Engineer: What surface does this 74-residue minibinder cover on its target, a bacterial FAS1-like dehydratase domain-containing protein?

Target sequence: MATQVEFNRSLLGQPLPAGTFTVSKEGILAFCRAVGETNPLYTDEEWARRQGHPTLLAPPTYPNLFIRHLGRPEVLSVPVRQRMHAGQAVEPLRPIYAGDTLSATTRLKDVYTKTGRTGTMAFIVWETTFTNQRGEEVARVRESFMARL

Starting binder: MSEEDAEEEPEELIRRLEKIVNGEDEENDEDLRRYLRSLRETNKGIEAYWRARGGKFVPVRWEFDVDTGELIVR

Modelled complex:
């Protein structure tokens, strides 16, 4: 038995729209300053062009900003005492460029439980894919959330 | 769900990032700072991995576990 908590199984694998976002040079530069990113591919458009790119690139985790507070349907069918972010995974698939428009789709990937001395915890795993204006998938972001039962 | 829990628009988030960089940030924005630090660590890991491979873009999955603070390639 893969899970010990009741949850909305109809959500498993169901694609849910998660928004459309414009990648701007200004946004990339502000993000880089805020996180201390110094790679010239993300901070210097002229350098990026000399490396063979059409323009400035976004850092691999830039798409995460667009889904930071993404509203999602309630997954668990039971009351929970606590919710928290439990982890993330980032898979950069293709370069993301300034000027791109990214469409995001999120899916419930898994729900499982772990039981310890302090009680039972449910883990909820969502995966969001980002696709650019040319129909190319550029990134996958997986987010794990924990809820105490 | 209350309206205070509504999705923050990307342009608003970028404006907040600019305020942080300029030293003009709002008080008690600790959730955003923790989130940015998490992203910074993930970027560092990815860049180190790519640097070891000649600096080329290489699709690879990076996982960060908030409990252990480990960043791993999968």
């Amino acid at each position: 038995m893969a899970t010990q908590v009741e949850f909305n199984r109809s959500l498993l694998g169901q694609p849910l729209p998660a928004g459309t976002f414009t990648v701007s040079k200004e946004g990339i530069l502000a993000f880089c300053r805020a996180v201390g990113e110094t790679n010239p591919l993300y901070t210097d458009e002229e350098w990026a062009r000399r490396q063979g790119h059409p323009t400035l690139l976004a850092p691999p985790t830039y798409p995460n900003l667009f889904i930071r507070h993404l509203g999602r349907p309630e997954v668990l069918s039971v009351p929970v005492r606590q919710r928290m972010h439990a982890g993330q995974a980032v898979e950069p698939l293709r370069p993301i460029y300034a000027g791109d428009t990214l469409s995001a789709t999120t899916r419930l990937k898994d729900v499982y439980t772990k039981t310890g001395r302090t009680g039972t915890m449910a883990f909820i795993v969502w995966e969001t894919t980002f696709t650019n204006q040319r129909g190319e998938e550029v990134a996958r972001v997986r987010e794990s959330f924990m809820a105490r039962l | 769900m209350s309206e205070e829990d509504a999705e923050e628009e990307p342009e608003e988030l970028i404006r907040r990032l600019e305020k942080i960089v300029n030293g003009e940030d709002e008080e008690n924005d600790e959730d955003l700072r923790r989130y940015l630090r998490s992203l910074r660590e993930t970027n560092k890991g990815i860049e180190a991995y790519w640097r070891a491979r000649g600096g080329k873009f290489v699709p690879v999955r990076w996982e960060f576990d908030v409990d252990t603070g480990e960043l791993i390639v999968r």

Analyst: It covers a helical patch including target F31, A34 and R68, the loops around P60 and P92, and a strand running through H85, Q88 and V90. The structures and binding effects are all computed, with none measured.

Engineer: Take the starting binder as the template. Its loop residue E7 only grazes target H69. What does E7I do?

Analyst: Predicted binding is essentially unchanged. The isoleucine rests on target F21, apparently to little benefit, so the template keeps E7.

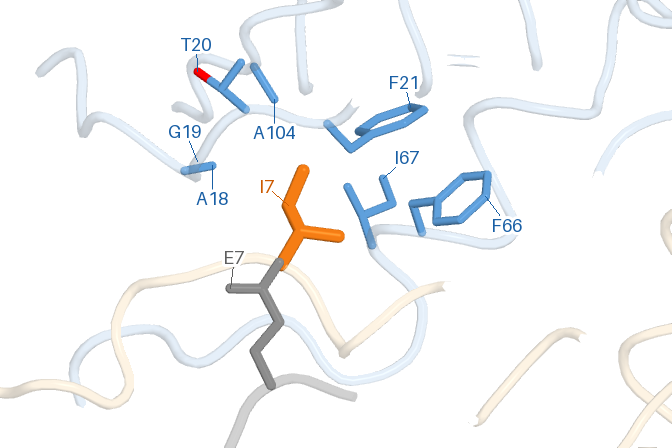
E7I is shown near target F21 and F66, with the old binder overlaid on the new pose, the old side chain gray, the new one orange and target residues blue. These views use one predicted model apiece and draw its polar contacts as dashes; the text follows the consensus of the predictions, so the two can differ.

Engineer: In the binder's second helix, Y35 lies against target N64 and R68 and hydrogen-bonds to the N64 backbone. What about Y35F?

Analyst: It comes out ahead in the prediction and becomes the template. The ring keeps both neighbors and adds target H85. A partly buried hydroxyl must pay for shedding water, and this one's hydrogen bond may not cover the cost.

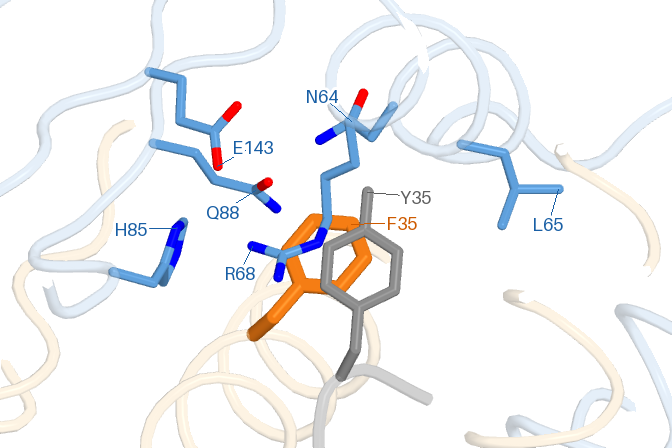
Y35F is shown among target N64, R68 and H85.

Engineer: P10, in the binder's first helix, sits against target F66 and H69. How does P10N fare?

Analyst: Predicted binding is greatly reduced. Asparagine merely brushes target T22 and S24, and binder L13 and I14 lose packing. Proline probably supplies both a nonpolar surface and a rigid helix start that positions its neighbors.

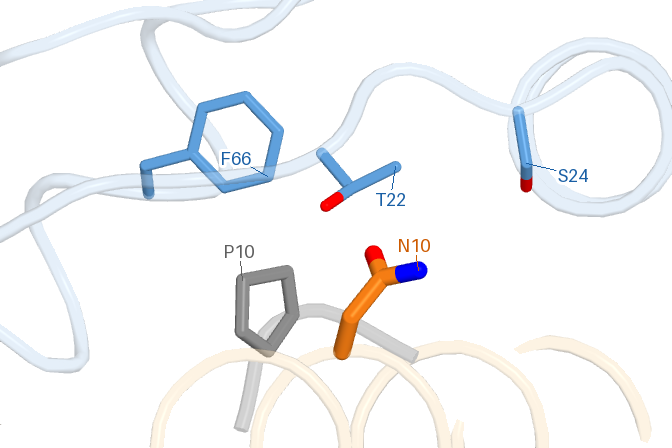
P10N is overlaid near target T22, S24 and F66.

Engineer: Binder L32, in the second helix, hardly reaches target R68. And L32Y?

Analyst: That is expected to hurt. Tyrosine does settle against R68, but binder L13 loses that residue, and P10 loses target F66 and H69. The larger ring may displace the first helix.

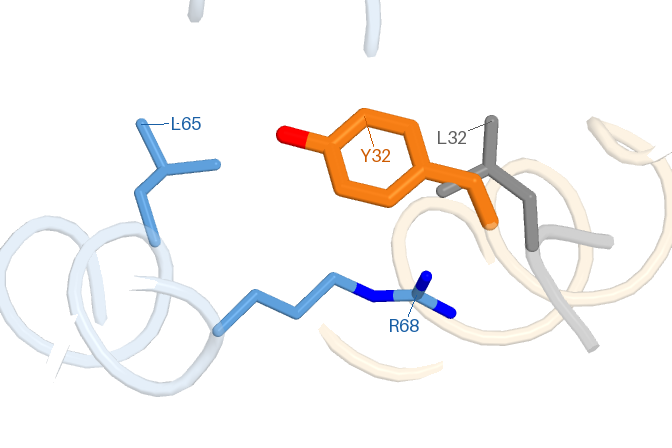
L32Y appears beside target L65 and R68.

Engineer: E18, in the binder's first helix, forms a salt bridge with target R33 and touches A34. What happens with E18L?

Analyst: The substitution is predicted to stabilize the complex and joins the template. Leucine contacts both residues without the charge pair. The alanine methyl and arginine's hydrocarbon stem seem to suit a nonpolar partner.

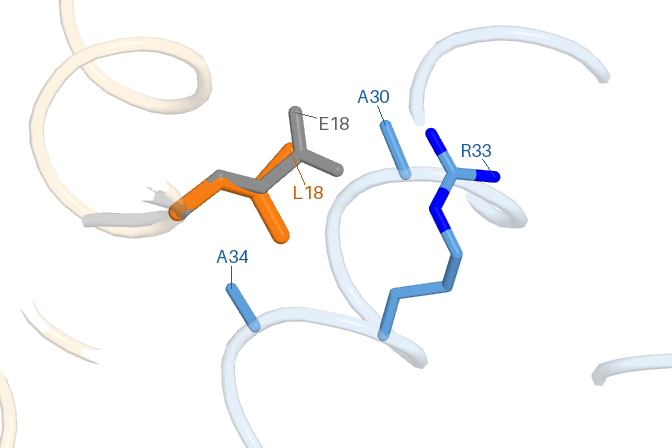
E18L is shown with target A30, R33 and A34.

Engineer: Binder R34, in the second helix, lies along target M84 and H85 and hydrogen-bonds to the H85 backbone. What of R34W?

Analyst: This design comes out behind in the prediction. Tryptophan only skims M84, and the hydrogen bond goes. Its rigid bulk probably fits poorly where a flexible chain can follow the strand.

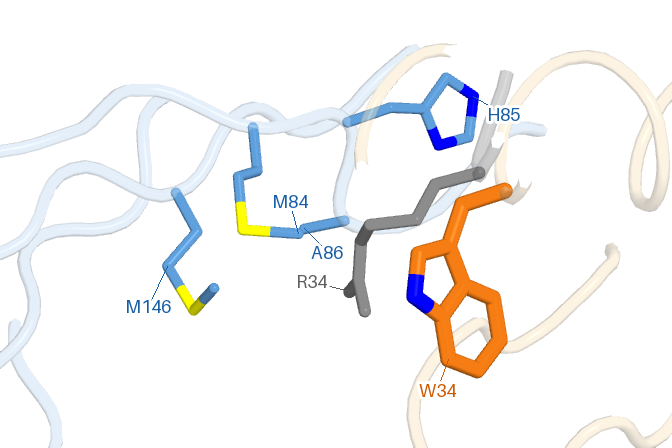
R34W is drawn near target M84 and H85.

Engineer: In the same helix, D31 pairs with target R68, touches M84 and bonds to the H85 backbone. Binder R40 bonds to the target A34 backbone and touches V35, while binder E47 hydrogen-bonds to target N39 and Y42, near E37. How does D31L/R40V/E47Q do?

Analyst: It is predicted to destabilize the complex severely. L31 meets target M84, H85 and F145, V40 scarcely reaches target V35, and Q47 bonds to target T38. Losing several polar links at once likely outweighs these contacts, though no single substitution can be blamed.

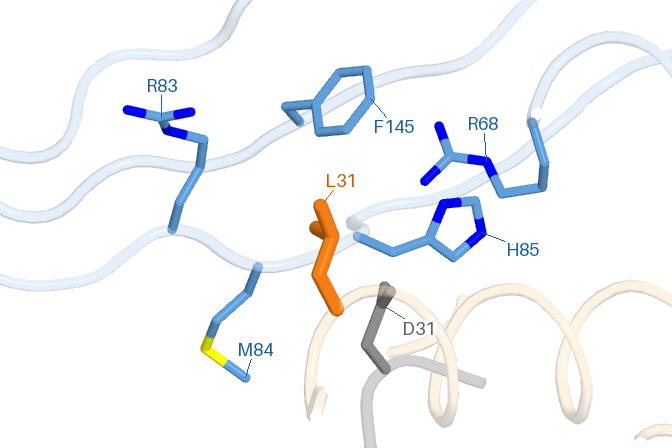
D31L is shown among target R68, M84, H85 and F145.

Engineer: The template's F35 rests against target R68 and H85. What does F35S give?

Analyst: A large drop in predicted binding. Serine makes no lasting target contact. With phenylalanine also ahead of tyrosine, the position appears to favor a plain hydrophobic ring.

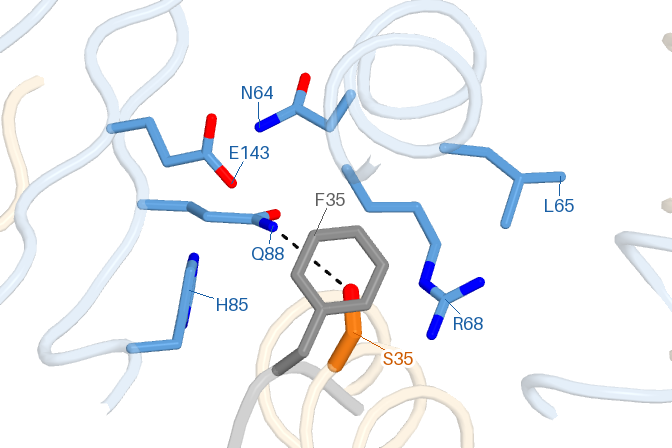
F35S appears with target N64, R68 and H85.

Engineer: Binder L13, in the first helix, touches target L65, R68 and H69. D31 has its salt bridge, and the binder's loop residue V66 pairs backbones with target A86. What about L13K/D31L/V66R?

Analyst: The design falls far behind in the prediction, and the binder shifts on the target. K13 keeps only H69, L31 has no stable partner, and R66 reaches target D110 and Y112 instead. Lysine near target R68 may be unfavorable, but the three effects cannot be separated.

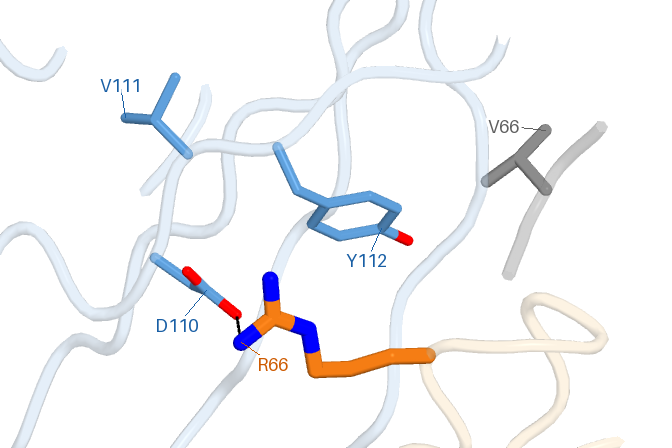
V66R is overlaid near target D110, V111 and Y112.

Engineer: L36, in the binder's second helix, makes glancing contact with target A34. How does L36F compare?

Analyst: Predicted binding is reduced. The ring covers target A34 and V35, but binder R40 loses its bond to the A34 backbone. The added bulk may crowd out a useful neighboring interaction.

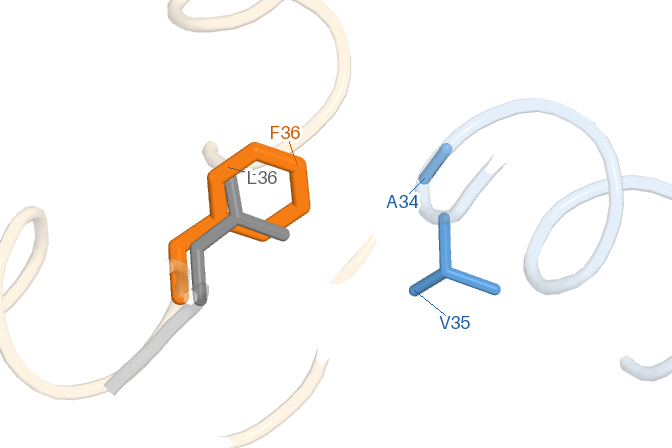
L36F is shown beside target A34 and V35.

Engineer: W62, on the binder's strand, pairs its backbone with target V90. And W62A?

Analyst: It is expected to help and is carried forward. The backbone pairing survives, while binder T42, I46 and V60 gain packing against target Q88, V90 and P92, respectively. Removing the indole may let this region sit closer.

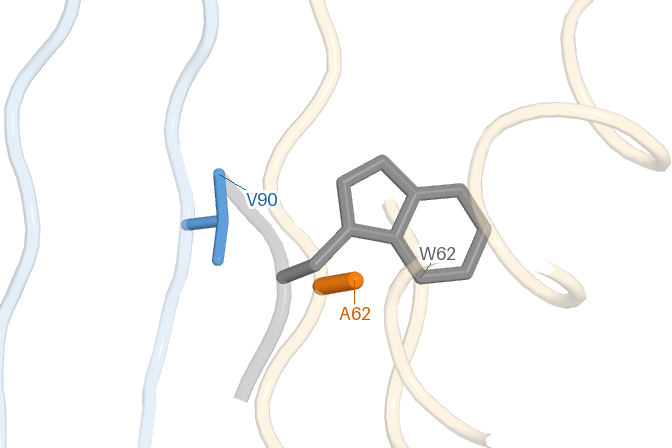
W62A is drawn next to target V90.

Engineer: Binder E9, in a loop, brushes target H69, and first-helix L17 brushes target A34 and L65. Second-helix N43 hydrogen-bonds to target E37 and T61. What does E9S/L17M/N43Q do?

Analyst: Predicted binding is improved, making this the template. S9 remains peripheral, and M17 settles on A34. Q43 keeps those hydrogen bonds, adds one to the T61 backbone and lies against target E37 and P60. Its longer reach is a plausible explanation, but the gain belongs to the set.

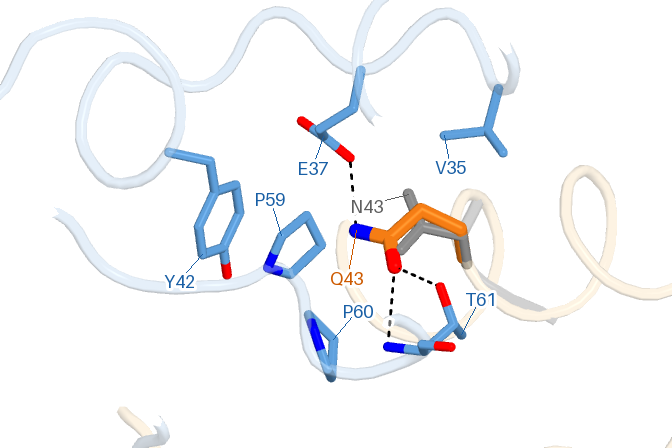
N43Q is shown among target E37, P60 and T61.

Engineer: Binder L18 touches target R33 and A34. In the second helix, E30 touches target M84, and I46 sits against target P60, V90 and P92. How about L18Y/E30F/I46N?

Analyst: That combination is expected to hurt badly. Y18 keeps the same partners, while F30 has no consistent contact. N46 retains P60 and bonds to the V90 backbone but loses P92. A polar amide on that nonpolar patch could be costly, although it is not tested alone.

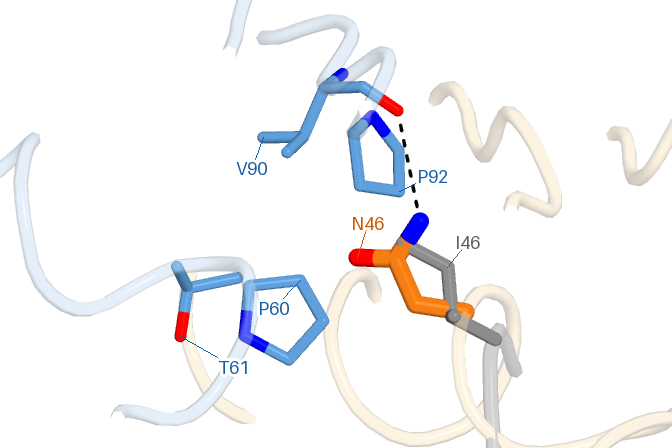
I46N appears with target P60, V90 and P92.

Engineer: The template's A62 pairs backbones with target V90. What does A62T change?

Analyst: It comes out about level in the prediction, so alanine stays. Threonine preserves the pairing and adds a hydrogen bond to the V90 backbone, perhaps just repaying the loss of its bonds to water.

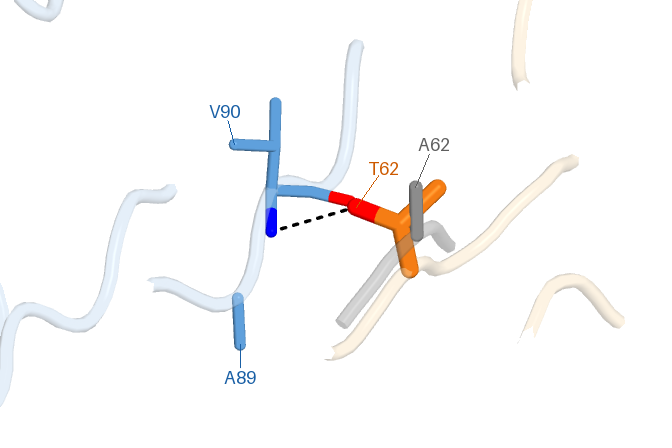
A62T is shown beside target A89 and V90.

Engineer: Binder R34 still contacts target M84 and H85, including the H85 backbone. What about R34E?

Analyst: Predicted binding hardly moves, and R34 is retained. Glutamate only grazes those residues, so arginine's contacts look dispensable. That suggests the tryptophan penalty comes from bulk or shape.

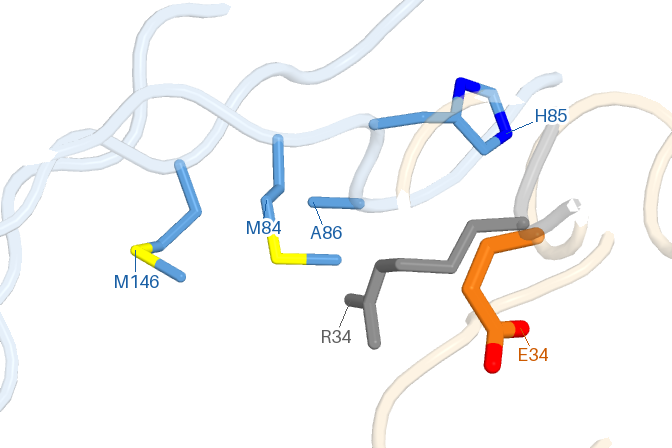
R34E is drawn near target M84 and H85.

Engineer: Binder E30, loop residue V60 and strand residue E63 touch target M84, P92 and A89, respectively. How does E30I/V60M/E63F fare?

Analyst: It is expected to make little difference, and the template stands. Each new side chain keeps its predecessor's partner. These sites may be too exposed to reward extra hydrophobic surface, or opposing effects may cancel.

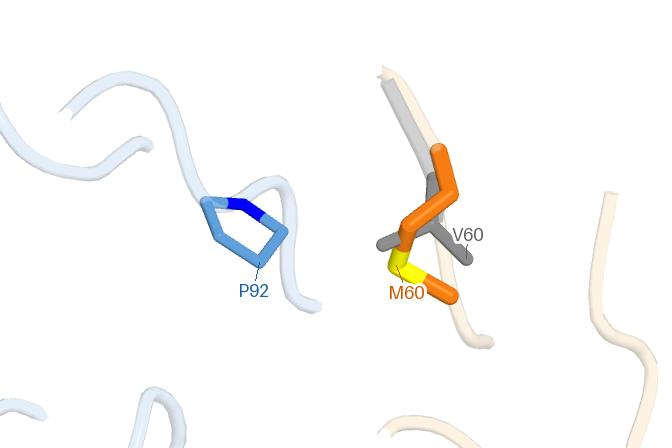
V60M is shown with target P92.

Engineer: Binder D31 forms a salt bridge with target R68 and bonds to the H85 backbone. What happens with D31S?

Analyst: Predicted binding is about the same, so D31 remains. Serine gives up the salt bridge but keeps the backbone bond and touches target M84. The charge therefore seems unnecessary. Both D31L designs lose that bond, but their other substitutions leave its importance uncertain.

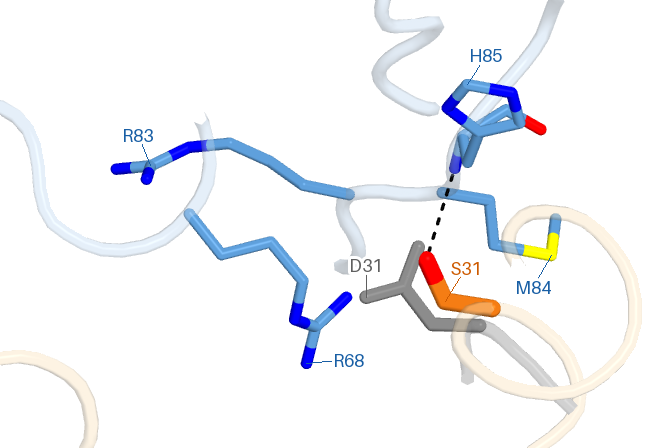
D31S appears among target R68, M84 and H85.

Engineer: Binder Q43 touches target P60 and hydrogen-bonds to E37 and to both the side chain and backbone of T61. And Q43Y?

Analyst: It is predicted to destabilize the complex. Tyrosine keeps the packing and the E37 bond but no longer bonds to T61. Asparagine and glutamine both do, which suggests an amide suits this site.

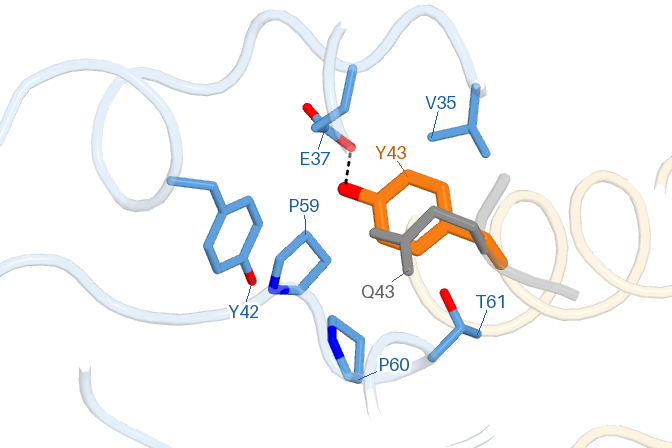
Q43Y is shown with target E37, P60 and T61.

Engineer: S38, in the binder's second helix, hydrogen-bonds to target H85 and, through its own backbone, to Q88. What does S38G do?

Analyst: Predicted binding is effectively unchanged, and serine stays. Glycine makes only faint contact with Q88, and binder T42 also loses its bond there. The contacts do not explain why this costs so little.

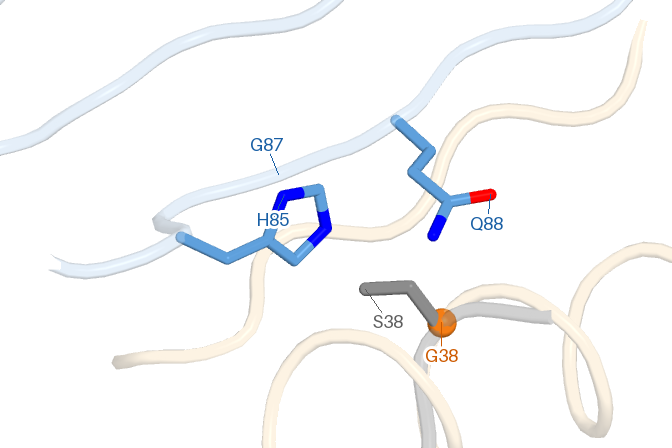
S38G is drawn beside target H85, G87 and Q88.

Engineer: Which design ranks highest overall?

Analyst: The one carrying E9S/L17M/E18L/Y35F/N43Q/W62A, which comes out far ahead of the start in the prediction and has a confidently modelled interface.

Its sequence is: MSEEDAEESPEELIRRMLKIVNGEDEENDEDLRRFLRSLRETQKGIEAYWRARGGKFVPVRAEFDVDTGELIVR

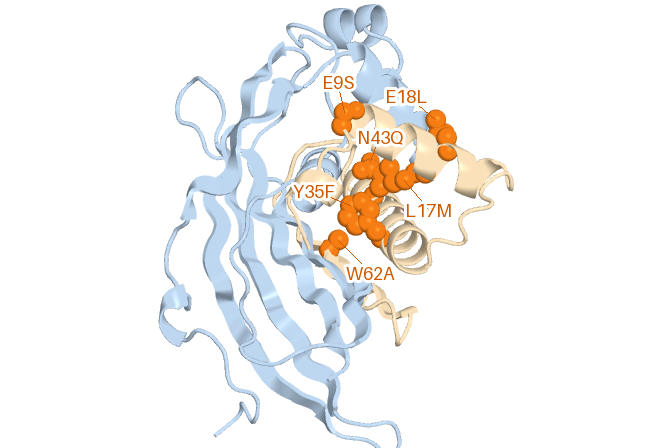
The final complex is shown with the target pale blue, the binder pale orange and the side chains that differ from the start as orange spheres.

Engineer: So what does this target want from a binder?

Analyst: The predictions favor nonpolar packing over the target's helices, with proline at binder position 10, leucine at 18 and phenylalanine at 35. Binder L13, I14 and M17 share that surface, while I46, W50 and F57 cover the target's proline-bearing loops, though none is tested alone. At binder position 43 they favor an amide that reaches target T61, glutamine in the best design. Binder positions 62, 64 and 66 hold the target strand through backbone hydrogen bonds, and a small side chain suffices at 62.

They disfavor asparagine at binder position 10, serine at 35, and the aromatic replacements at 32, 34, 36 and 43, even where these add packing. Polar residues at 13 or 46, and removing the polar links of 31, 40 and 47 together, also look risky, although that evidence comes only from combined substitutions.